# Shaping a minibinder for lipoprotein LpqN

A histidine projects from a helix near the start of lipoprotein LpqN from Nocardia, our target. The site around it includes a largely nonpolar patch of sheet and a mixed patch of charged and hydroxyl-bearing side chains. All structures and binding outcomes here come from computation, and none is measured.

Target sequence: MNQSLAEYLHGREIRIIPVHTDTIGAPDIRVVPPEGWLEIGQDAMPGAYAAWANPSADGGGWADNVLVMVGRLTERVDSSELMDCAFVDSRRLPSWIEQSAEFVDCDGYRAATISGLYTGGELRVRTRTQYLLIDVLDHDYLVQYTATVAADSAAWDIIDLPSPLSVVWPPRGC

Starting minibinder, 64 residues: MKKIKVYNPFFDDEDDVPTFDNEEDALEFIKENGFILLRVEEDEDGEVYFFVRLQIPKKSLKRR

Modelled complex:
């Protein structure tokens, strides 16, 4: 089977309800961006959980960036089935050259991480995408982390981390 | 007339997916919003889906 994570969810009619940093009852997802990177406001990225970009833009219009998407699944999923679909969307990127793809553990939860190069328009970029499934008593939460830098960017050595995400639970009391 | 639905599972409610009358408008939306087109699918009812992923923040795509 060669289906992406999005195709898997769509085929099962499972929706993702967006989670934001102020969503009550949801886990807090923490990422430490490189020093000097600036957070992109929700007005510019209304569906994203968080995003950061390197402000050292010149005249070229590109900024190295990190993007985090978080959502609650409307139905439970089998984590192994979902994670088996986690690499396909990266492998479909234009002129993809894979550097790594593996299953990892993130704070006790299953994750799939993949890195490589692709051509985005006129620019070669390096990227790492990690999908993380946080399965708790009442809900499944899905996290998509994507870091993307220019192929020759020194930032890759800083941002290409085996475990870029931390899962933090808000205080009990709901 | 076929409609084209741009589907990103993280942001799209099936009732509110961005929908376009033609391919050119759908592709422009994808380009302007930092998505990457990954797959085109037509379902058994004739609905056309452009499956996308948000890969690059919209700010990163604009020239100064």
């Amino acid at each position: 089977m060669n289906q992406s994570l999005a195709e898997y969810l769509h085929g099962r009619e499972i929706r993702i309800i967006p989670v934001h940093t102020d969503t009550i009852g949801a886990p807090d997802i923490r990422v430490v961006p490189p020093e000097g990177w600036l957070e992109i406001g929700q007005d510019a990225m209304p569906g994203a959980y968080a995003a950061w970009a390197n402000p050292s833009a010149d005249g070229g219009g590109w900024a190295d960036n990190v993007l985090v998407m978080v959502g609650r699944l409307t139905e439970r999923v089998d984590s192994s089935e979902l994670m088996d679909c986690a690499f396909v969307d990266s492998r479909r990127l234009p002129s993809w050259i894979e550097q790594s793809a593996e299953f990892v553990d993130c704070d006790g939860y299953r994750a799939a991480t993949i890195s490589g190069l692709y051509t985005g328009g006129e620019l070669r970029v390096r990227t790492r995408t990690q999908y993380l499934l946080i399965d708790v008593l009442d809900h499944d939460y899905l996290v998509q982390y994507t870091a993307t830098v220019a192929a020759d960017s020194a930032a890759w050595d800083i941002i290409d981390l085996p475990s870029p995400l931390s899962v933090v639970w808000p205080p009990r009391g709901c | 007339m076929k409609k084209i639905k741009v589907y990103n599972p993280f942001f799209d409610d099936e009732d509110d997916v961005p929908t376009f009358d033609n391919e050119e408008d759908a592709l422009e939306f994808i380009k302007e919003n930092g998505f990457i087109l990954l797959r085109v699918e037509e379902d058994e009812d004739g609905e056309v889906y452009f499956f996308v992923r948000l890969q690059i923040p919209k700010k990163s795509l604009k020239r100064r």

Each mutant is built on the running best and compared with it, beginning with this starting design.

## The third strand and its neighbor

Should we prioritize F51Y when choosing binders to make? No, predicted binding falls sharply. Binder F51 lies against target A6, E7 and the histidine, H10. Tyrosine adds only a hydroxyl, yet the mutant has no reliable placement on the target, and the contacts do not tell us why.

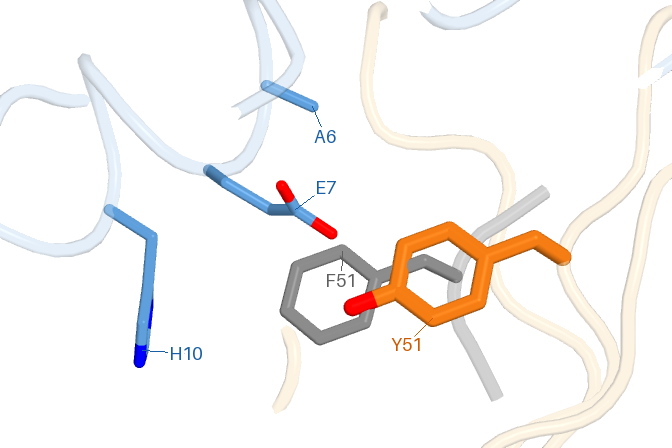
F51Y beside target A6, E7 and H10, with the old side chain gray, the new one orange and target residues blue. Throughout, dashed lines are the polar contacts of just the one model drawn; the text counts only contacts that most of the models share.

What happens to binding in the R53E mutant? It is predicted to drop steeply. Binder R53 forms a salt bridge with target D89 and hydrogen bonds with target S90 and T129. Glutamate would bring negative charge toward that aspartate, which may be why no convincing complex emerges.

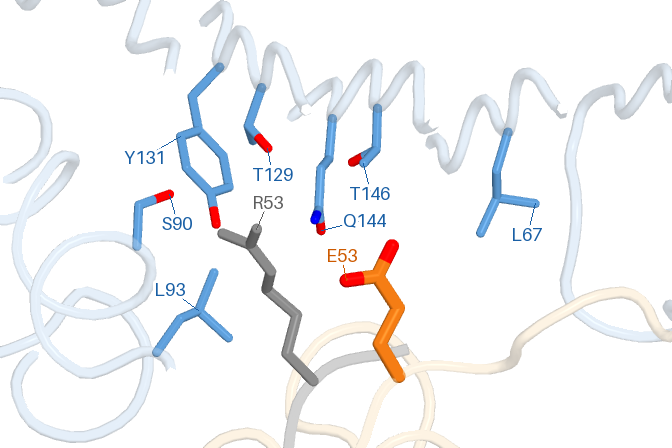
R53E among target S90, L93, T129 and Q144.

Good or bad for binding: L38F/F51L? Very bad, by prediction, with no dependable pose. Binder L38 rests on target D89 and R92, where a ring may be too bulky, while leucine at 51 removes the aromatic face next to target H10. Either mutation could be responsible.

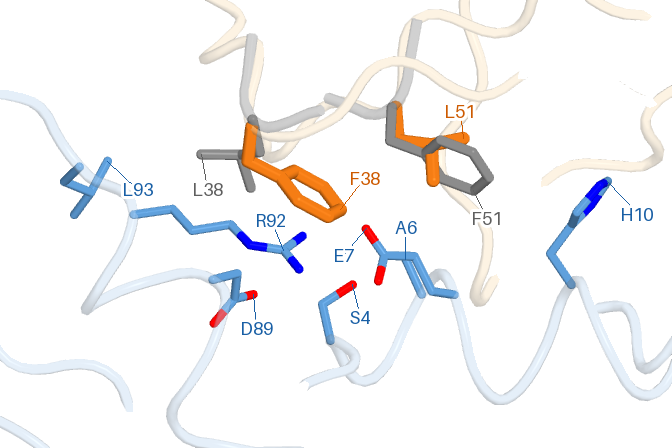
L38F/F51L laid onto the earlier pose, near target E7, H10, D89 and R92.

## The first loop and the polar patch

Does E14K deserve priority? No, expected binding falls a long way, and the binder finds no settled position. Binder E14 only grazes target R15, so little direct contact is at stake. Lysine may instead be repelled by that arginine.

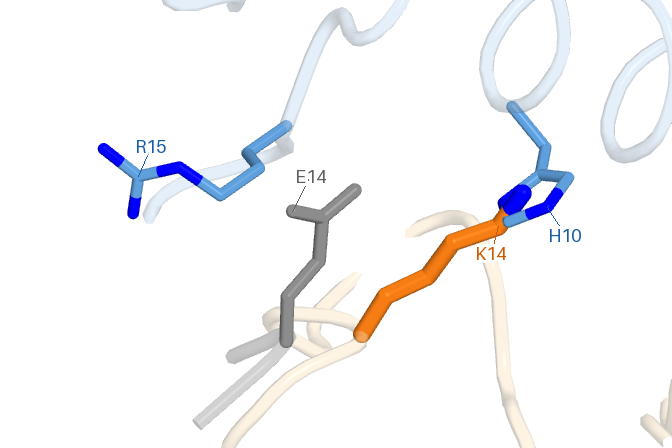
E14K laid onto the earlier pose, near target H10 and R15.

Where does binding go with F10E/E14R? Far down, in the prediction, and the docking becomes uncertain. Binder F10 nestles among target I16, M69, V70, L142 and Q144, a mostly greasy pocket ill suited to a charge. Arginine at 14 also puts like charge near target R15, and this mutant cannot separate the effects.

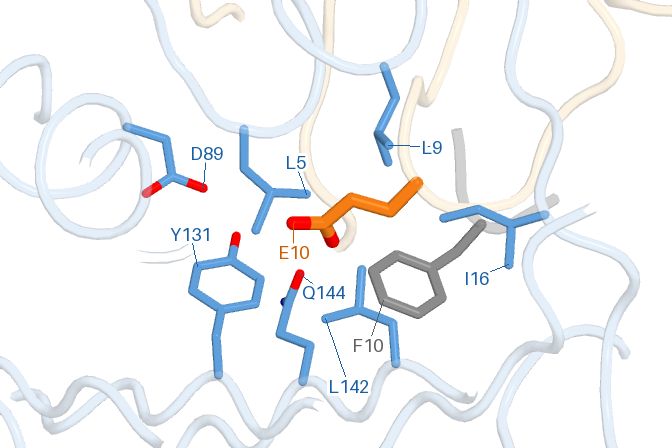
F10E, from F10E/E14R, laid onto the earlier pose near target L9, I16, L142 and Q144.

Is R53Y good or bad for binding? The prediction is very bad, again without a trustworthy complex. Tyrosine keeps bulk and can hydrogen bond, but it cannot replace the salt bridge to target D89, and its rigid ring may fit poorly.

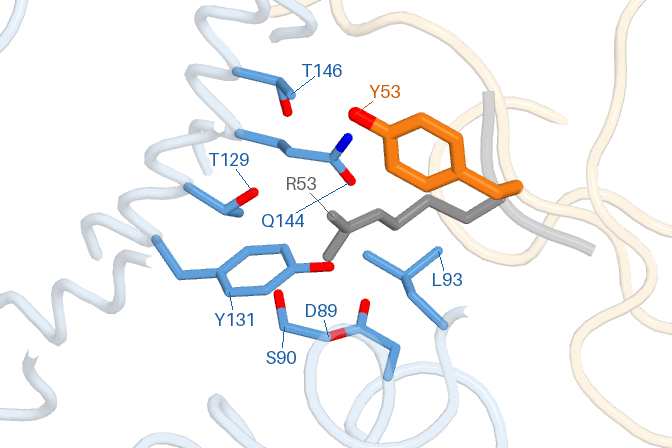
R53Y laid onto the earlier pose, near target D89, S90 and T129.

Should we put R53A forward? No, computed binding collapses and no pose is convincing. Alanine brings neither crowding nor repulsion, but it cannot reach target D89, S90 or T129. We can infer that the starting design depends on what the arginine supplies.

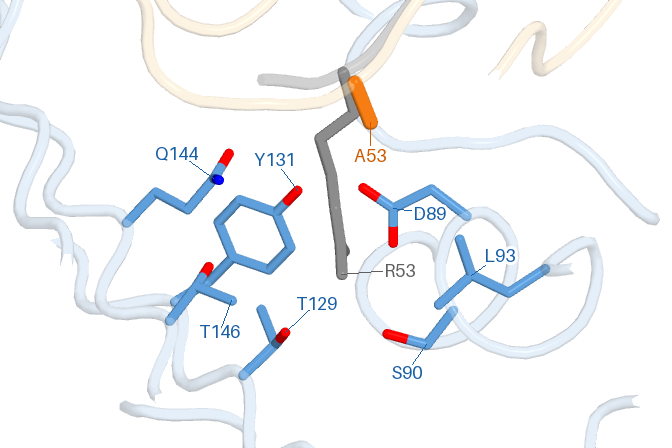
R53A laid onto the earlier pose, near target D89, S90 and T129.

What does F10E do to binding on its own? Predicted binding plunges, leaving no reliable docking. This mutation is therefore sufficient without E14R. Probably the ring's contacts with target I16, M69 and L142 are missed, and a carboxylate is costly to bury in their place.

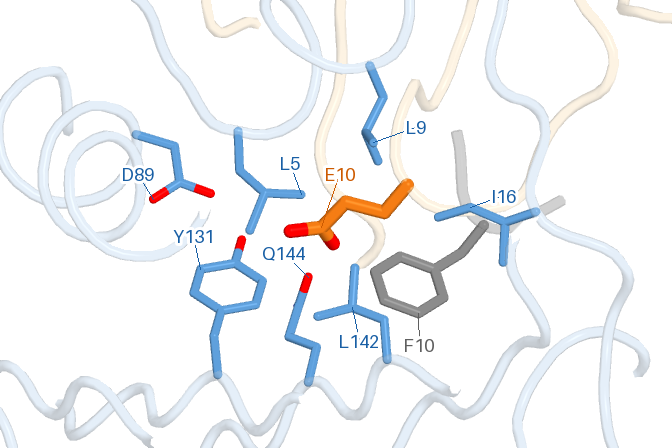
F10E laid onto the earlier pose, near target L9, I16, L142 and Q144.

## The second strand and the tail

Good or bad for binding: I36F/R64K? Very bad, as modelled, with the binder's placement in doubt. Binder I36 fits against target L93 and Y118, while binder R64 makes no lasting contact. Crowding by the new ring is the likelier cause, though neither mutation is tested alone.

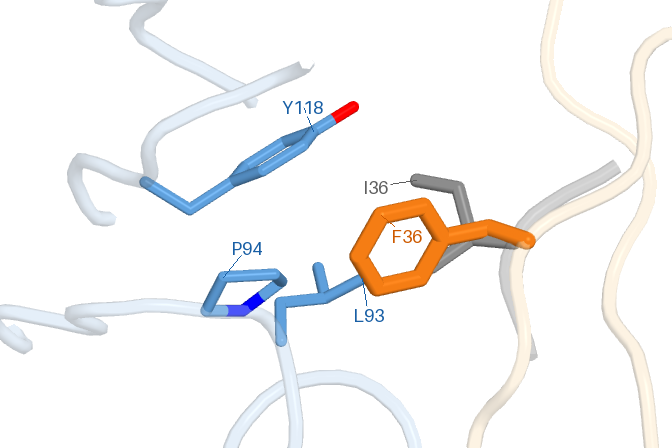
I36F, from I36F/R64K, beside target L93, P94 and Y118.

Should we prioritize R39N/S60A? Yes, predicted binding rises greatly, and this mutant becomes the running best. Binder R39 has a salt bridge to target E7 but sits close to the like charge of target R92. Neutral N39 hydrogen bonds to E7 and still lies against R92, plausibly relieving repulsion. Binder A60 settles on target A44, whereas serine only brushes the target loop from G61 to N65.

The pose shifts too. Binder I36 gains target P94 and binder E41 meets target E7, while binder R53 gives up its bonds to target D89 and S90 and leans on target L93. Neither mutation can take sole credit.

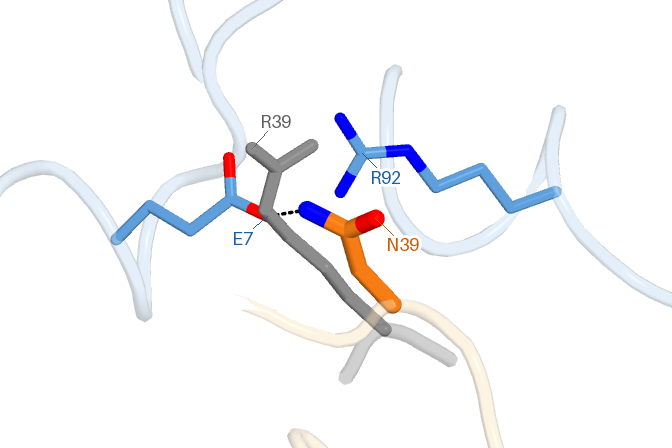
R39N, from R39N/S60A, beside target E7 and R92.

What happens to binding with E41S/P57A? It is expected to fall heavily. Serine removes a like charge near target E7, but also the contact with it, and alanine loses proline's hold on target M45. Binder R53 regains its salt bridge to target D89, yet that evidently does not compensate. The loss could come from either position.

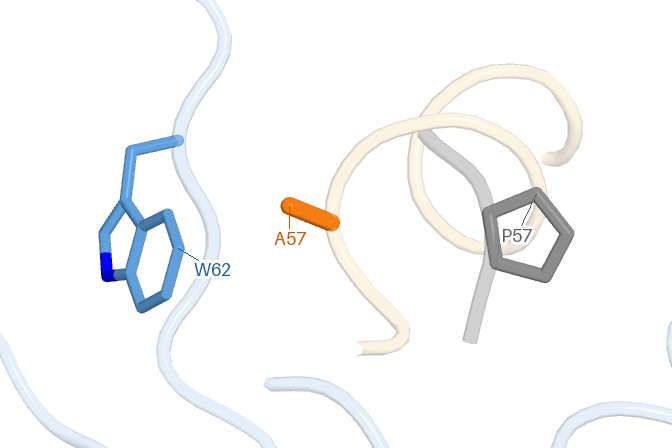
P57A, from E41S/P57A, near target W62, with the old binder laid onto the new pose.

## The binder's loops and the strands beside them

Is F10M good or bad for binding? Very bad, the prediction says. Methionine still touches target I16, M69 and L142 but loses target V70 and Q144. The pose moves, and binder P9 slips off target I16. A flexible chain seems a poor substitute for a broad ring, even when it is nonpolar.

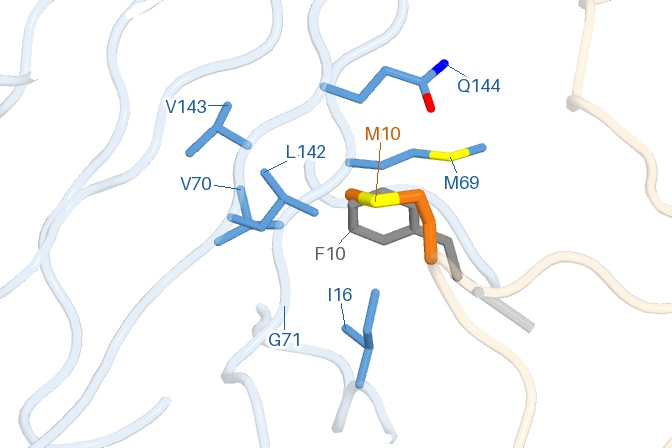
F10M among target I16, M69, V70, L142 and Q144.

Does F10V/L61F merit priority? No, modelled binding drops drastically and no credible complex remains. Valine is probably too short to fill the pocket of binder F10, consistent with the other replacements there. But binder L61, which lies on target A63 and N65, also changes and may share the blame.

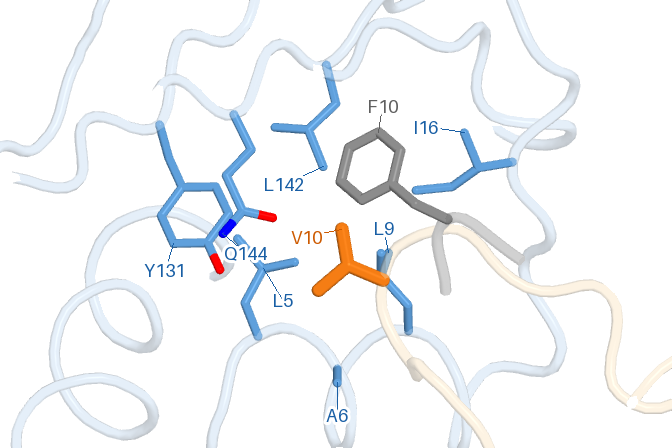
F10V, from F10V/L61F, laid onto the earlier pose near target L9, I16, L142 and Q144.

What becomes of binding in Y7H/R53H? It is predicted to stay about level, and the running best is kept. Binder H7 only skims target H10, where tyrosine sits snugly. Binder H53 keeps target L93 but loses the hydrogen bonds to target T127 and T129. Arginine may matter less in this pose, where it already lacks its salt bridge, although the two mutations could offset each other.

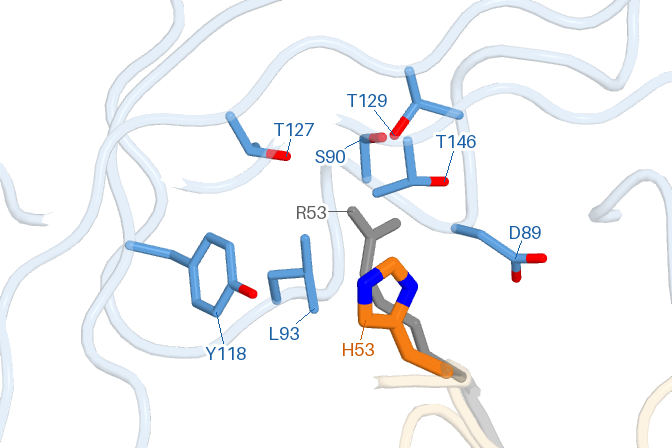
R53H, from Y7H/R53H, near target L93, T127 and T129.

Good or bad for binding: F10M/I56V? Bad, by prediction. Methionine reaches target V70 this time but still misses target Q144. Valine at 56 keeps target N65 and trades target I40 and L67 for W62 and T148, as the pose shifts. F10M is unfavorable alone, so we cannot conclude that valine does harm.

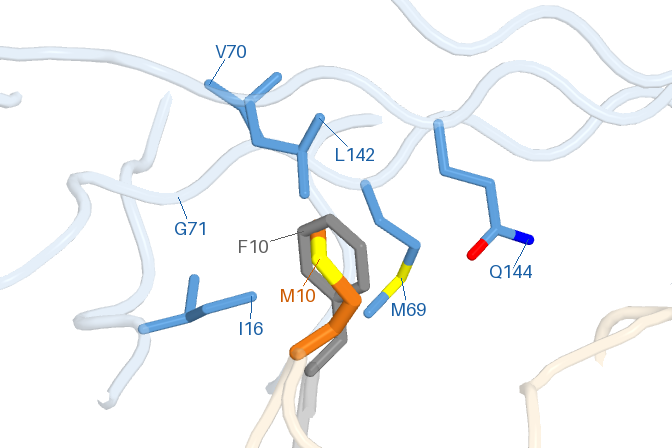
F10M, from F10M/I56V, among target I16, M69, V70 and L142.

Should I56M go on our list to make? No, predicted binding falls. Binder I56 tucks against target I40, N65 and L67, whereas methionine moves to target W62 and G120. Binder R53 also loses its hydrogen bond to target T127. Isoleucine's branched shape probably suits this nonpolar spot better.

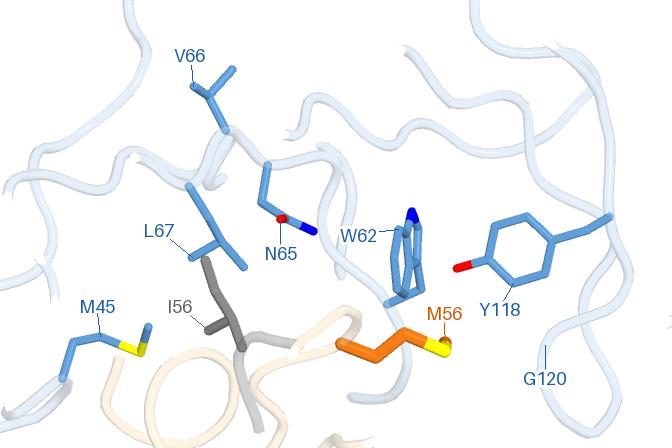
I56M near target W62, N65, L67 and G120.

## Around the target histidine

What happens to binding with Y49W? It is predicted to rise, and this mutant becomes the running best. Both the old and new rings at binder position 49 lie on target H10, so no new partner explains the gain. Tryptophan's wider face may simply cover the histidine better.

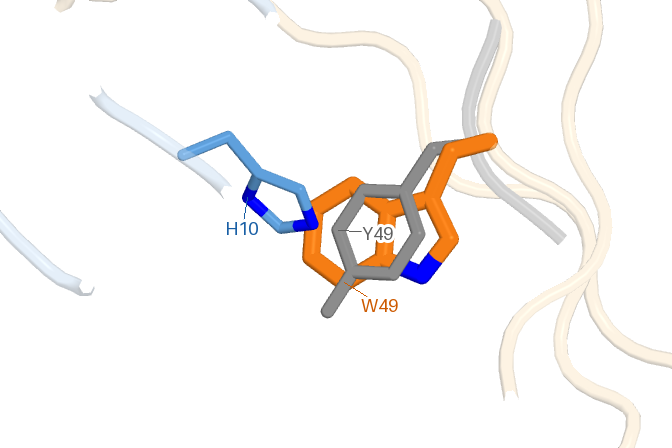
Y49W beside target H10.

Is F51Y/P57T good or bad for binding? Bad, as computed. Binder Y51 keeps target A6, E7 and H10 and adds a hydrogen bond to H10. Threonine at 57 swaps target M45 for W62, and binder I56 loses target I40. The disturbed tail is a plausible cause, but both mutations are in play.

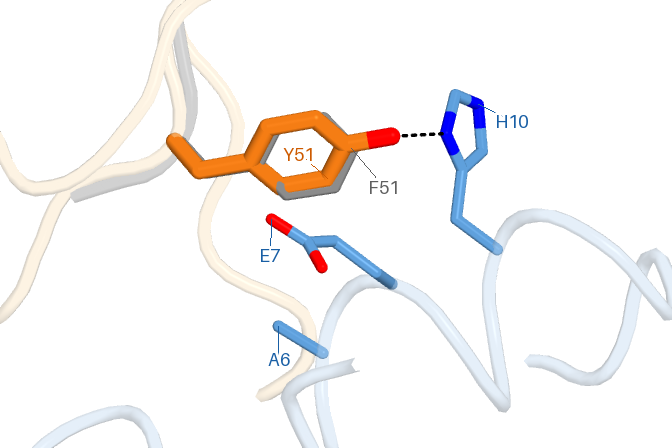
F51Y, from F51Y/P57T, beside target A6, E7 and H10.

Should we prioritize D12S/F51Y? There is no particular reason to, since predicted binding is about unchanged, and the running best stands. Serine gives up a faint contact with target P18, binder Y51 again hydrogen bonds to target H10, and binder E14 gains a salt bridge to target R15. Tyrosine at 51 is thus tolerated here, unlike in the starting design. That points toward P57T in the preceding mutant, though D12S could be masking a cost.

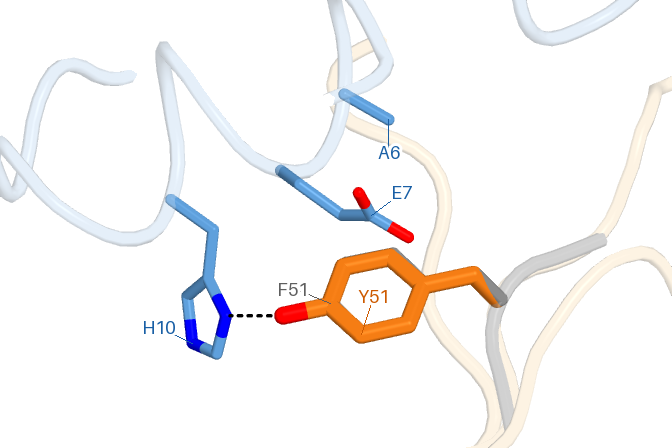
F51Y, from D12S/F51Y, beside target A6, E7 and H10.

## What the target asks of a binder

The best design overall carries R39N/Y49W/S60A. It is predicted to bind far better than the start, with a confidently modelled interface.

Final sequence: MKKIKVYNPFFDDEDDVPTFDNEEDALEFIKENGFILLNVEEDEDGEVWFFVRLQIPKKALKRR

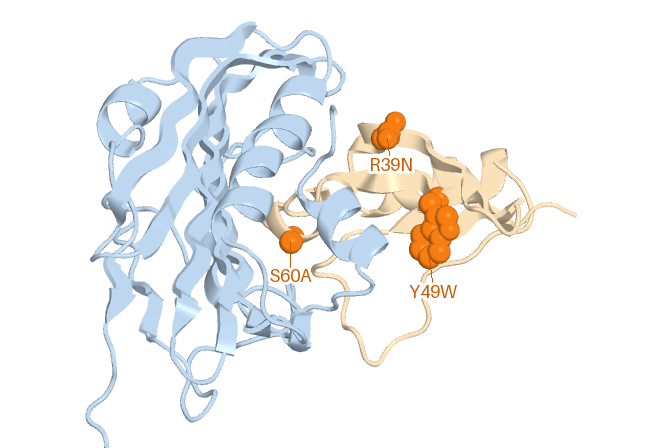
The final complex, with the target pale blue, the binder pale orange and side chains that differ from the start as orange spheres.

The predictions favor phenylalanine at binder position 10, filling the pocket of target I16, M69, V70 and L142. They favor aromatic rings around target H10, with tryptophan at binder 49 and phenylalanine at 51, where tyrosine's effect depends on context.

Near target E7 and R92, they favor neutral asparagine at binder 39, seen only together with alanine at 60. Binder I36 and L38 supply aliphatic contacts with target L93, and binder I56 and P57 cover the patch around target I40, M45 and L67. Arginine remains the safest choice at binder 53, hydrogen bonding to target T127 and T129, although histidine appears tolerated in the shifted pose.

The predictions argue against charged, smaller or more flexible side chains at binder 10, positive charge at 14 near target R15, and methionine at 56. Rings at 36 or 38 and the loss of P57 also call for caution, though each is seen only alongside another mutation.